# A helical minibinder against a transposase-like protein

The starting design is a 71-residue minibinder that lays its second and third helices against a UPF0236 family transposase-like protein from Lactobacillus helveticus.

Target sequence: MESIIADIVKIIKSENNVLAREKALMCYFFDLMGELMKLALEEVDVGLVDETKKQGYQIEKKNKRSVVTVFGEISYWRRRYVCPGRKAKYPLDQLMGYDKYKRYSVLAVKNILQVSAVSTYRNTALAVNTLSSFNISHSQVGK

Starting binder: SLREMLEAAKEYEGEDKITALLFLYMFADFWYFVAPAFIFRSGGSPEEIEEVQEESLEVMEEALEELEELQ

Backbone model:
């Protein structure tokens, strides 16, 4: 908490232009949200260990996954499990149900950038479009 | 709840409504990822997690529909 306040104060002091300052604060906020989302996912993954082992699975390894969100792309590590005679699985991915979410995530970034009516947010949305690598209407949706 | 927040957002007019719906959309996206951790910490069930996830996605969809109508 205190380091977050210190980071915000640094941004305010280092940037005199109102629009540039708002852009920097928005980027900082988006990064912070993404980090919190990553930590939450990894905490749930740890919490799924005991139940998954009770089902007869063993931890094989951790693999990295990325998901596109309104705050940008987040990356996190989760466990792959194996059981003889059964398909390997990622219990965290099953719990999250990313197939349904992935459709919303793609539309979310595009629509947020296009629908902004708050003048400050609208100006920041042009800057964030560069930062988020917003290409949801392109081949990135298909990947 | 996210549903209550959506109903409150709909009561605004003009730019205030757009701002409220955008904020709600972003918060619901965040909550989709974060609420499962809180539910898990408090001893909640997988069903409770699924319910919050479904509510989050529904609110995102409805907020987006409202925003599209305001264009």
């Amino acid at each position: 908490m205190e380091s977050i306040i210190a980071d915000i104060v640094k941004i305010i002091k280092s940037e005199n232009n109102v629009l540039a300052r708002e852009k920097a604060l928005m980027c900082y906020f988006f990064d912070l949200m993404g980090e919190l989302m990553k930590l939450a996912l990894e905490e749930v993954d740890v919490g799924l260990v005991d139940e998954t082992k009770k089902q007869g699975y063993q931890i094989e390894k951790k693999n990295k996954r990325s998901v596109v969100t309104v705050f940008g792309e987040i990356s996190y590590w989760r466990r792959r499990y194996v059981c003889p005679g059964r398909k390997a699985k990622y219990p965290l991915d099953q719990l999250m149900g990313y197939d349904k979410y992935k459709r919303y995530s793609v539309l979310a970034v595009k629509n947020i950038l296009q629908v902004s009516a708050v003048s400050t947010y609208r100006n920041t949305a042009l800057a964030v479009n560069t930062l988020s690598s917003f290409n949801i209407s392109h081949s990135q949706v298909g990947k | 709840s996210l549903r209550e927040m959506l109903e409150a957002a709909k009561e605004y007019e003009g730019e205030d409504k757009i701002t409220a719906l955008l904020f709600l959309y972003m918060f619901a996206d965040f909550w989709y990822f974060v609420a499962p951790a809180f539910i898990f910490r408090s001893g909640g069930s997988p069903e409770e997690i699924e319910e919050v996830q479904e509510e989050s996605l529904e609110v995102m969809e409805e907020a987006l529909e409202e925003l599209e109508e305001l264009q």

Binder helix 2 presents Met26, Phe30 and Phe33 to a hydrophobic surface that includes target Met37, Val70 and Phe71. Helix 3 runs past target Leu95, Tyr101 and Tyr104.

All structures here are modeled, so every binding effect is a prediction rather than a measurement. Each mutant is made from, and compared with, the baseline, meaning the best design so far. Replaced residues belong to the binder, and their contact partners to the target.

## Helix 3 and the contact with target Val70

Pro46Phe replaces a helix 3 proline that has no steady contact. The predicted effect on binding is favorable, and this mutant becomes the baseline. The binder shifts and Phe46 rests against target Leu48, probably burying hydrophobic surface that proline could not reach.

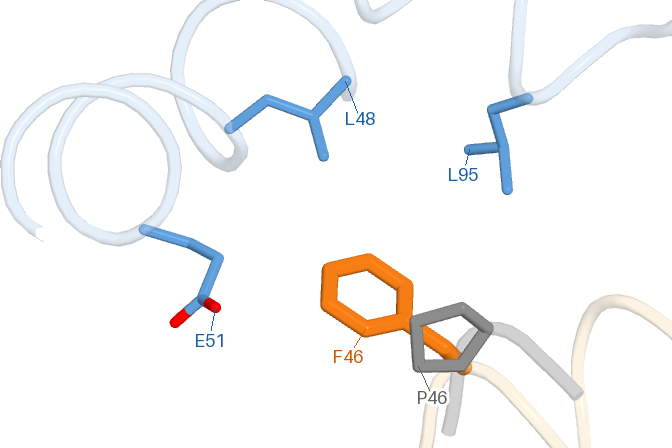
Pro46Phe, with the old side chain gray, the new one orange, and target Leu48, Glu51 and Leu95 blue. The close-ups each come from a single predicted structure, whose polar contacts are dashed; the text counts only contacts that most of the models share.

Asp29Tyr/Gln71Arg changes a helix 2 aspartate that hydrogen-bonds to Tyr101 and the Val70 backbone, plus the terminal glutamine touching Val118. The prediction is a setback. Tyr29 bonds to Ser105 instead, Arg71 finds no steady partner, and binder Phe33 loses Val67 and Thr69. The aspartate's lost bonds may matter, though neither replacement is isolated.

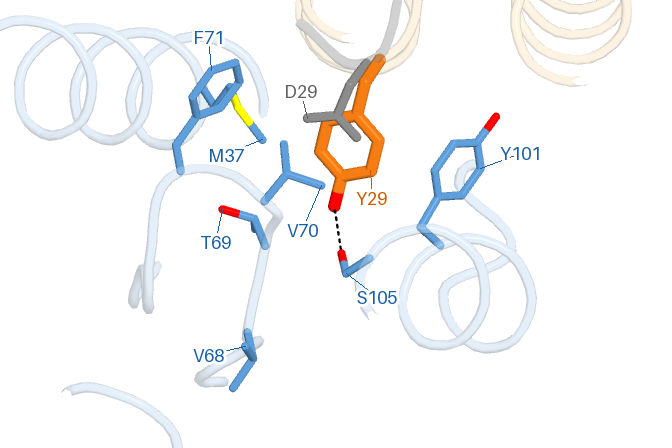
Asp29Tyr beside target Thr69, Val70, Tyr101 and Ser105.

Ile49Val/Glu61Asp shortens two helix 3 residues that touch Leu95 and Tyr104, respectively. Predicted binding improves, and both replacements carry forward. Val49 keeps Leu95, while Asp61 forms a salt bridge with Lys102. In the shifted pose, binder Tyr25 reaches Val109 and Met26 reaches Leu113, so the benefit could come from charge pairing, repacking or both.

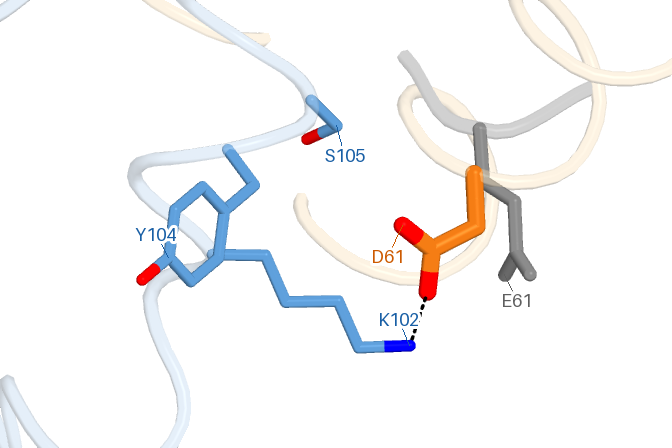
Glu61Asp beside target Lys102, Tyr104 and Ser105.

## The aromatic face of helix 2

Tyr32Met/Val34Phe replaces a tyrosine that bonds to the Met96 backbone and nestles among Met96, Tyr98 and Tyr101, and a valine touching Met37 and Ala40. With this pair, the modeled complex weakens greatly. Met32 keeps only Tyr101, and Phe34 only Ala40, suggesting a poorer fit at both sites.

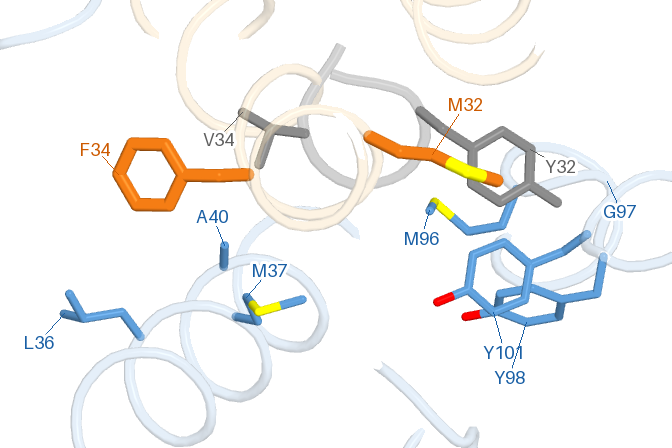
Tyr32Met/Val34Phe with target Met37, Ala40, Met96, Tyr98 and Tyr101.

Tyr32Met alone removes the same ring from Met96, Tyr98 and Tyr101. Predicted binding is sharply diminished. Methionine again holds only Tyr101, and the binder shifts, losing its Asp61 salt bridge. This replacement is damaging by itself, probably because methionine offers neither a flat ring nor a hydroxyl to bond with the backbone.

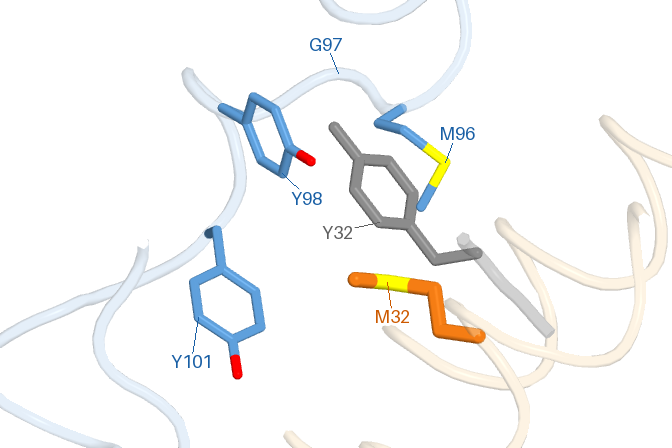
Tyr32Met beside target Met96, Gly97, Tyr98 and Tyr101.

In Tyr25Leu/Asp29Glu, the outgoing tyrosine touches Val70, Val106 and Val109 and bonds to the Ser105 and Val106 backbone, while the aspartate bonds to Val70 and Tyr101. The computed effect is strongly unfavorable. Glu29 preserves the aspartate's bonds, but Leu25 makes no steady contact. Losing the long, hydroxyl-tipped ring is the likelier cause, although the longer acid may contribute.

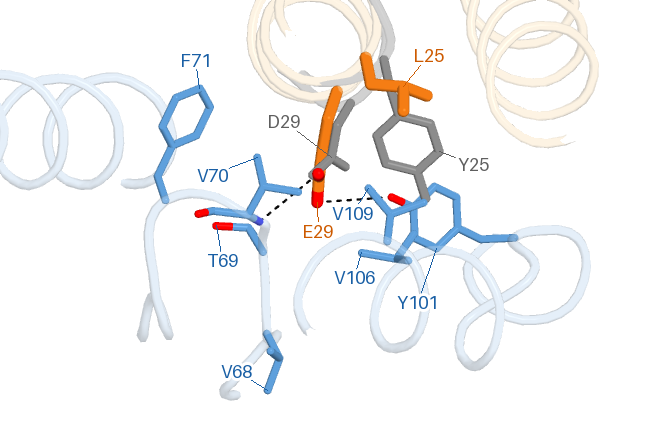
Tyr25Leu/Asp29Glu with target Val70, Tyr101, Val106 and Val109.

Asp29Trp/Phe33Val/Ala37Arg/Arg41His alters that same aspartate, a phenylalanine surrounded by residues including Met37, Leu41 and Tyr101, an alanine against Ala40, and an arginine paired with Glu43. The predicted result is a major setback. The binder cannot be placed reliably, leaving no contacts to interpret. Plausibly, valine leaves a cavity while tryptophan and arginine crowd their sites.

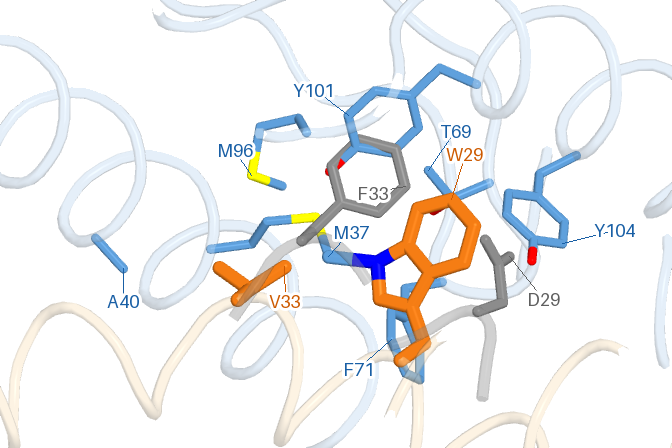
Asp29Trp/Phe33Val near target Met37, Thr69, Phe71 and Tyr101.

Tyr25Gln/Ala37Val/Phe46Gln/Gln53Asn spans both helices. Beforehand, Tyr25 lies among the target valines, Ala37 meets Ala40, Phe46 covers Leu48 and Leu95, and Gln53 grazes Leu95 and Met96. Modeled binding worsens. Gln25 moves to Tyr104 and Ala108, and Gln46 keeps only Leu48. Val37 adds Glu43 and Asn53 bonds to the Leu95 backbone, but these gains apparently cannot offset the missing rings.

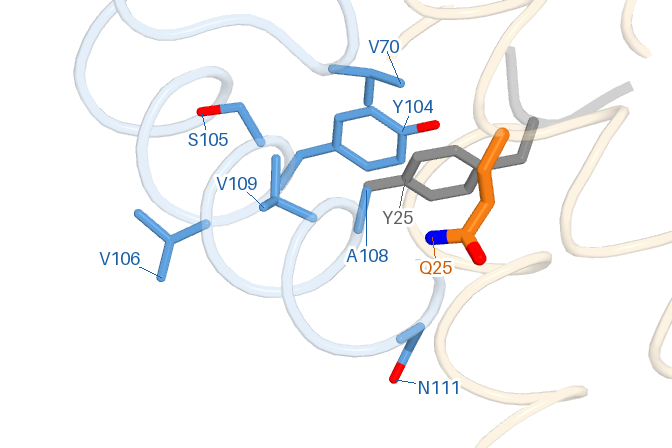
Tyr25Gln among target Val70, Tyr104, Val106, Ala108 and Val109.

Met26Ile/Phe33Trp changes a methionine touching target Phe30, Val70, Phe71 and Leu113, and enlarges the ring beside Met37, Leu41 and Tyr101. The complex is predicted to weaken greatly. Ile26 keeps only Phe71 and Leu113, whereas Trp33 retains its partners and adds a hydrogen bond to Tyr101. Branching at 26 or bulk at 33 could be responsible; an extra bond does not guarantee a better design.

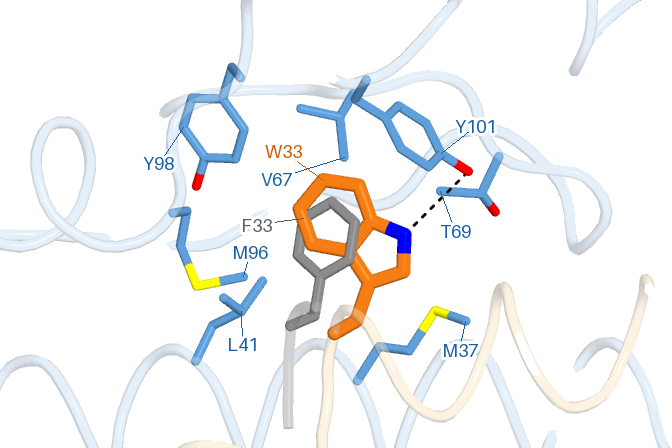
Phe33Trp among target Met37, Leu41, Val67, Met96 and Tyr101.

Phe30Tyr adds a hydroxyl to the binder ring lying against Met33, Leu36, Met37 and Phe71. Predicted binding is essentially preserved, and the baseline keeps phenylalanine. Tyr30 holds all those partners except Leu36, suggesting that the ring does the work and the hydroxyl adds little.

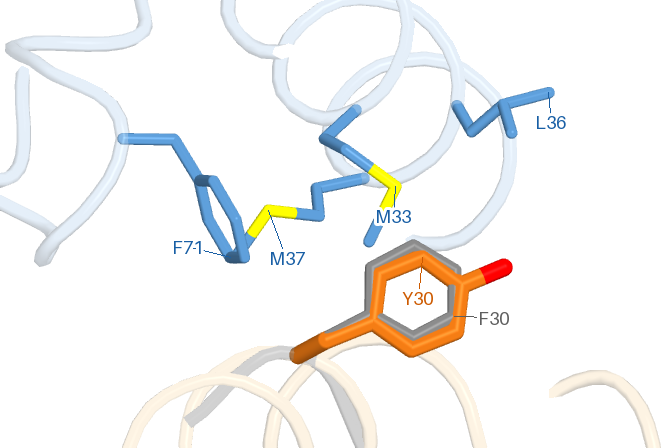
Phe30Tyr against target Met33, Leu36, Met37 and Phe71.

Leu22Glu replaces a leucine early in helix 2 that contacts Ile112 and Leu113. The expected effect on binding is unfavorable. Glu22 only skims Ile112, Val115 and Ser116, and the accompanying shift costs binder Tyr25 its Val106 bond and Val109 contact. A carboxylate probably suits this patch poorly because it must shed water without gaining a charged partner.

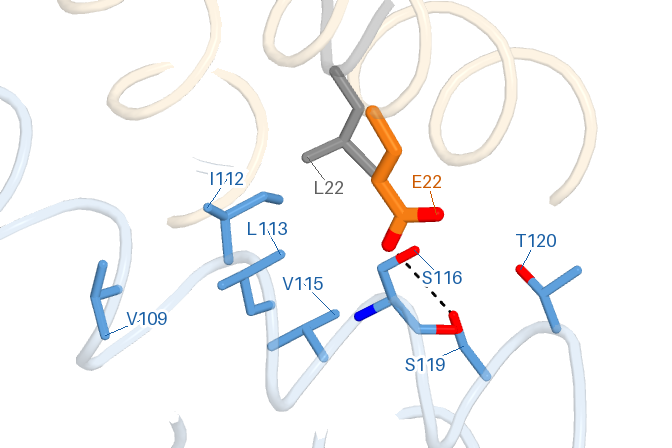
Leu22Glu near target Ile112, Leu113, Val115 and Ser116.

Asp29Tyr/Phe30Ile/Val34Ile/Gln53Ile replaces the aspartate bonded to Val70 and Tyr101, the ring and valine that share Met37, and the glutamine grazing Leu95 and Met96. The prediction is a large setback. Tyr29 keeps the Val70 bond but loses Tyr101. Ile30 holds only Met33 and Phe71, Ile34 moves to Leu36, and Ile53 meets Leu95. Binder Tyr25 also loses contacts, so the disruption seems to spread along helix 2.

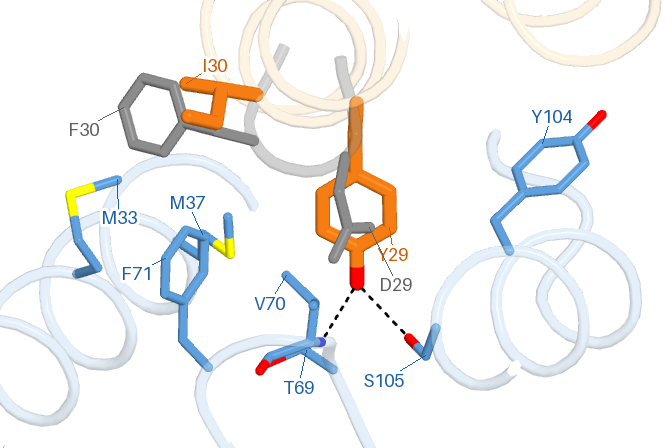
Asp29Tyr/Phe30Ile with target Met33, Met37, Val70 and Phe71.

Phe30Leu/Val34Ala/Gln53Arg/Gln71Lys shrinks the same pair on Met37 and puts positive charges in place of Gln53, near Leu95 and Met96, and Gln71, which brushes Ile112. Computed binding worsens. Leu30 loses Leu36, Ala34 hardly reaches Ala40, and Lys71 has no steady partner. Arg53 bonds to the Leu95 backbone and touches Met96, but thinner hydrophobic packing may outweigh that.

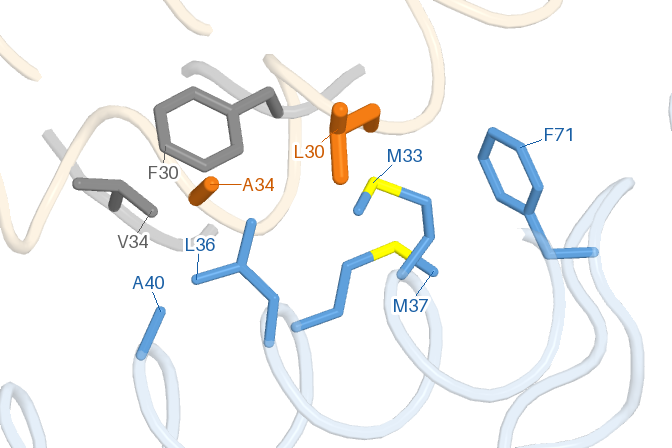
Phe30Leu/Val34Ala with target Met33, Leu36, Met37, Ala40 and Phe71.

## The flanks of helix 2 and the face of helix 3

Phe23Gln/Phe40Gln/Val49Ile/Gln53Val involves both helices. Phe23 has no steady partner, Phe40 touches Val44 and Leu95, Val49 touches Leu95, and Gln53 lightly meets Leu95 and Met96. The modeled complex strengthens, and this mutant becomes the baseline. Gln23 lies against Leu126, Gln40 bonds to the Glu43 backbone, the restored Ile49 keeps Leu95, and Val53 meets Met96. The pose shifts, bringing binder Met26 to Leu126 and binder Phe27 and Phe30 to Thr130. This added surface may explain the gain, which cannot be assigned to any single replacement.

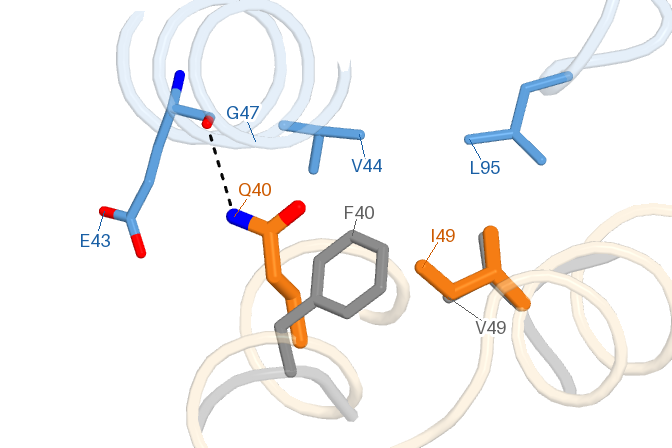
Phe40Gln/Val49Ile near target Glu43, Val44, Gly47 and Leu95, with the old binder laid onto the new pose.

Phe27Leu/Phe46Met replaces one ring on Thr130 and Ser133 and another on Leu48, Glu51 and Leu95. Predicted binding is roughly preserved, and the baseline stays. Leu27 keeps its partners and Met46 loses only Glu51, suggesting that nonaromatic hydrophobic side chains can serve here.

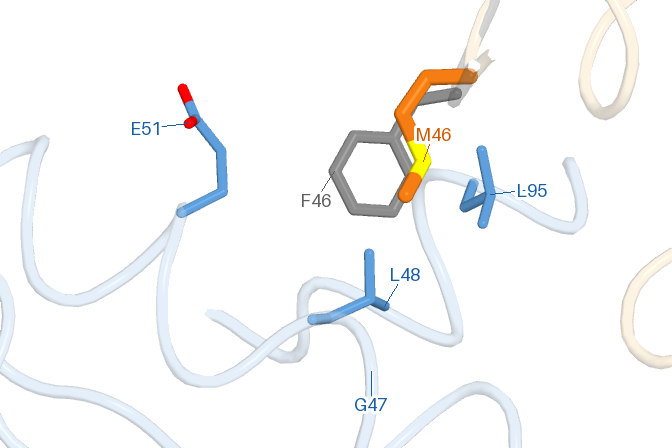
Phe46Met beside target Gly47, Leu48, Glu51 and Leu95.

Met26Leu/Leu64Val changes the methionine now touching target Phe30, Val70, Phe71 and Leu126, and a helix 3 leucine on Ser105 and Ala108. The computed effect is about neutral, and neither replacement is kept. Leu26 loses target Phe30 and Val64 loses Ala108. New contacts from binder Asp61 to Lys102 and Gln71 to Ile112 may compensate.

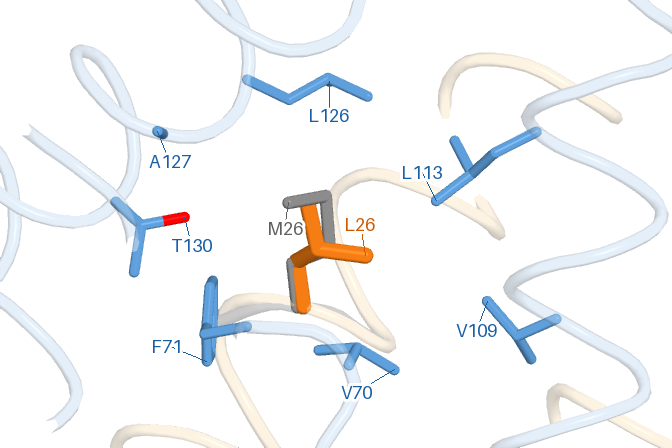
Met26Leu among target Val70, Phe71, Leu113 and Leu126.

Met26Ile/Phe46Glu/Val53Gln/Leu57Glu alters that methionine again, along with Phe46 on Leu48, Glu51 and Leu95, Val53 on Met96, and Leu57 on Lys100 and Tyr101. The prediction is a severe setback. No reliable placement emerges, so contacts cannot explain it. Making helix 3's hydrophobic face polar is one possible cause, and isoleucine at 26 is another.

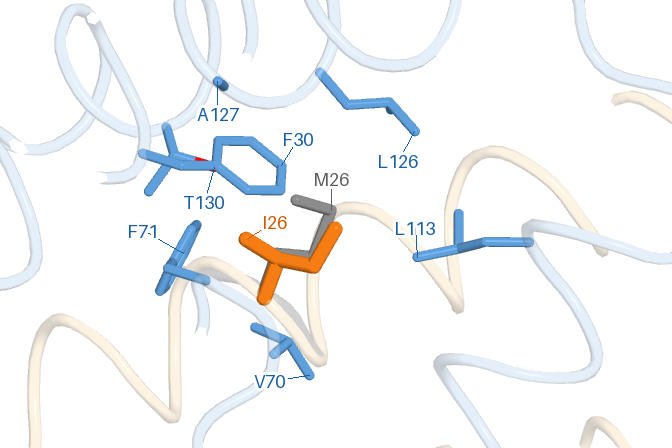
Met26Ile near target Phe30, Val70, Phe71 and Leu126, with the mutant laid onto the earlier design's pose.

Tyr32Glu/Phe46Tyr replaces the tyrosine bonded to the Met96 backbone and touching Tyr101, and the ring on Leu48, Glu51 and Leu95. Predicted binding worsens. Tyr46 keeps its partners, but Glu32 scarcely reaches Met96, and binder Asp29 and Phe33 both lose Tyr101. As with Tyr32Met, removing the tyrosine is the likely cause.

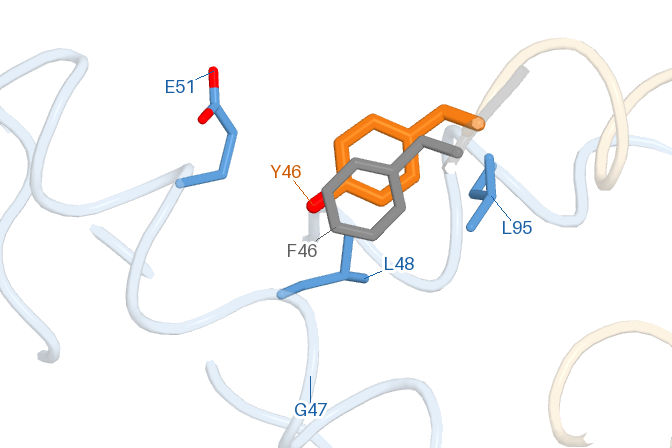
Phe46Tyr beside target Gly47, Leu48, Glu51 and Leu95.

## The whole interface

The best design is the baseline established by Phe23Gln/Phe40Gln/Val49Ile/Gln53Val. Relative to the start it carries Phe23Gln/Phe40Gln/Pro46Phe/Gln53Val/Glu61Asp, and it is predicted to bind far better, with a confidently modeled interface.

Final binder: SLREMLEAAKEYEGEDKITALLQLYMFADFWYFVAPAFIQRSGGSFEEIEEVVEESLEVMDEALEELEELQ

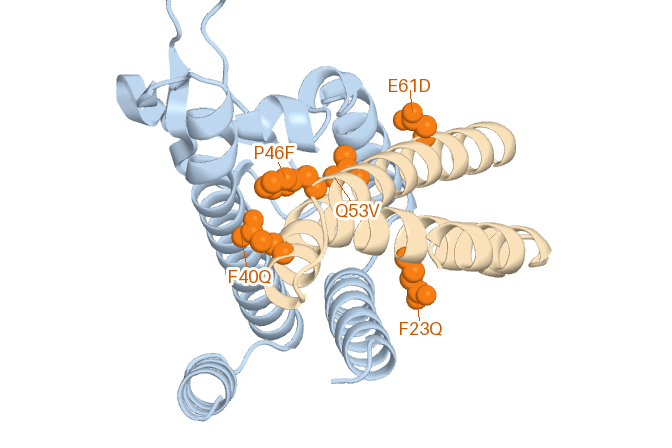
The final complex, with the target pale blue, the binder pale orange, and side chains that differ from the start as orange spheres.

The predictions favor an interface carried by helix 2. Binder Tyr25 and Tyr32 combine ring packing with hydrogen bonds to the target backbone, and Tyr32 has the most direct support. Between them, the compact Asp29 bonds to target Val70 and Tyr101, although it is never replaced alone. The hydrophobic surface is best met by leucine at binder position 22, methionine or leucine at 26, phenylalanine or tyrosine at 30, phenylalanine at 33 and valine at 34.

Around this core, the models favor hydrophobic side chains at binder positions 46, 49 and 53, covering target Leu48, Leu95 and Met96, and a pose that reaches target Leu126, Thr130 and Phe134. Glutamine is accommodated at the flanking positions 23 and 40. The predictions argue against an acid at 22 and against removing Tyr32. Less directly, through combined replacements, they also discourage removing Tyr25, placing isoleucine at 26 or a bulky ring at 29, resizing Phe33, and making helix 3's hydrophobic face polar.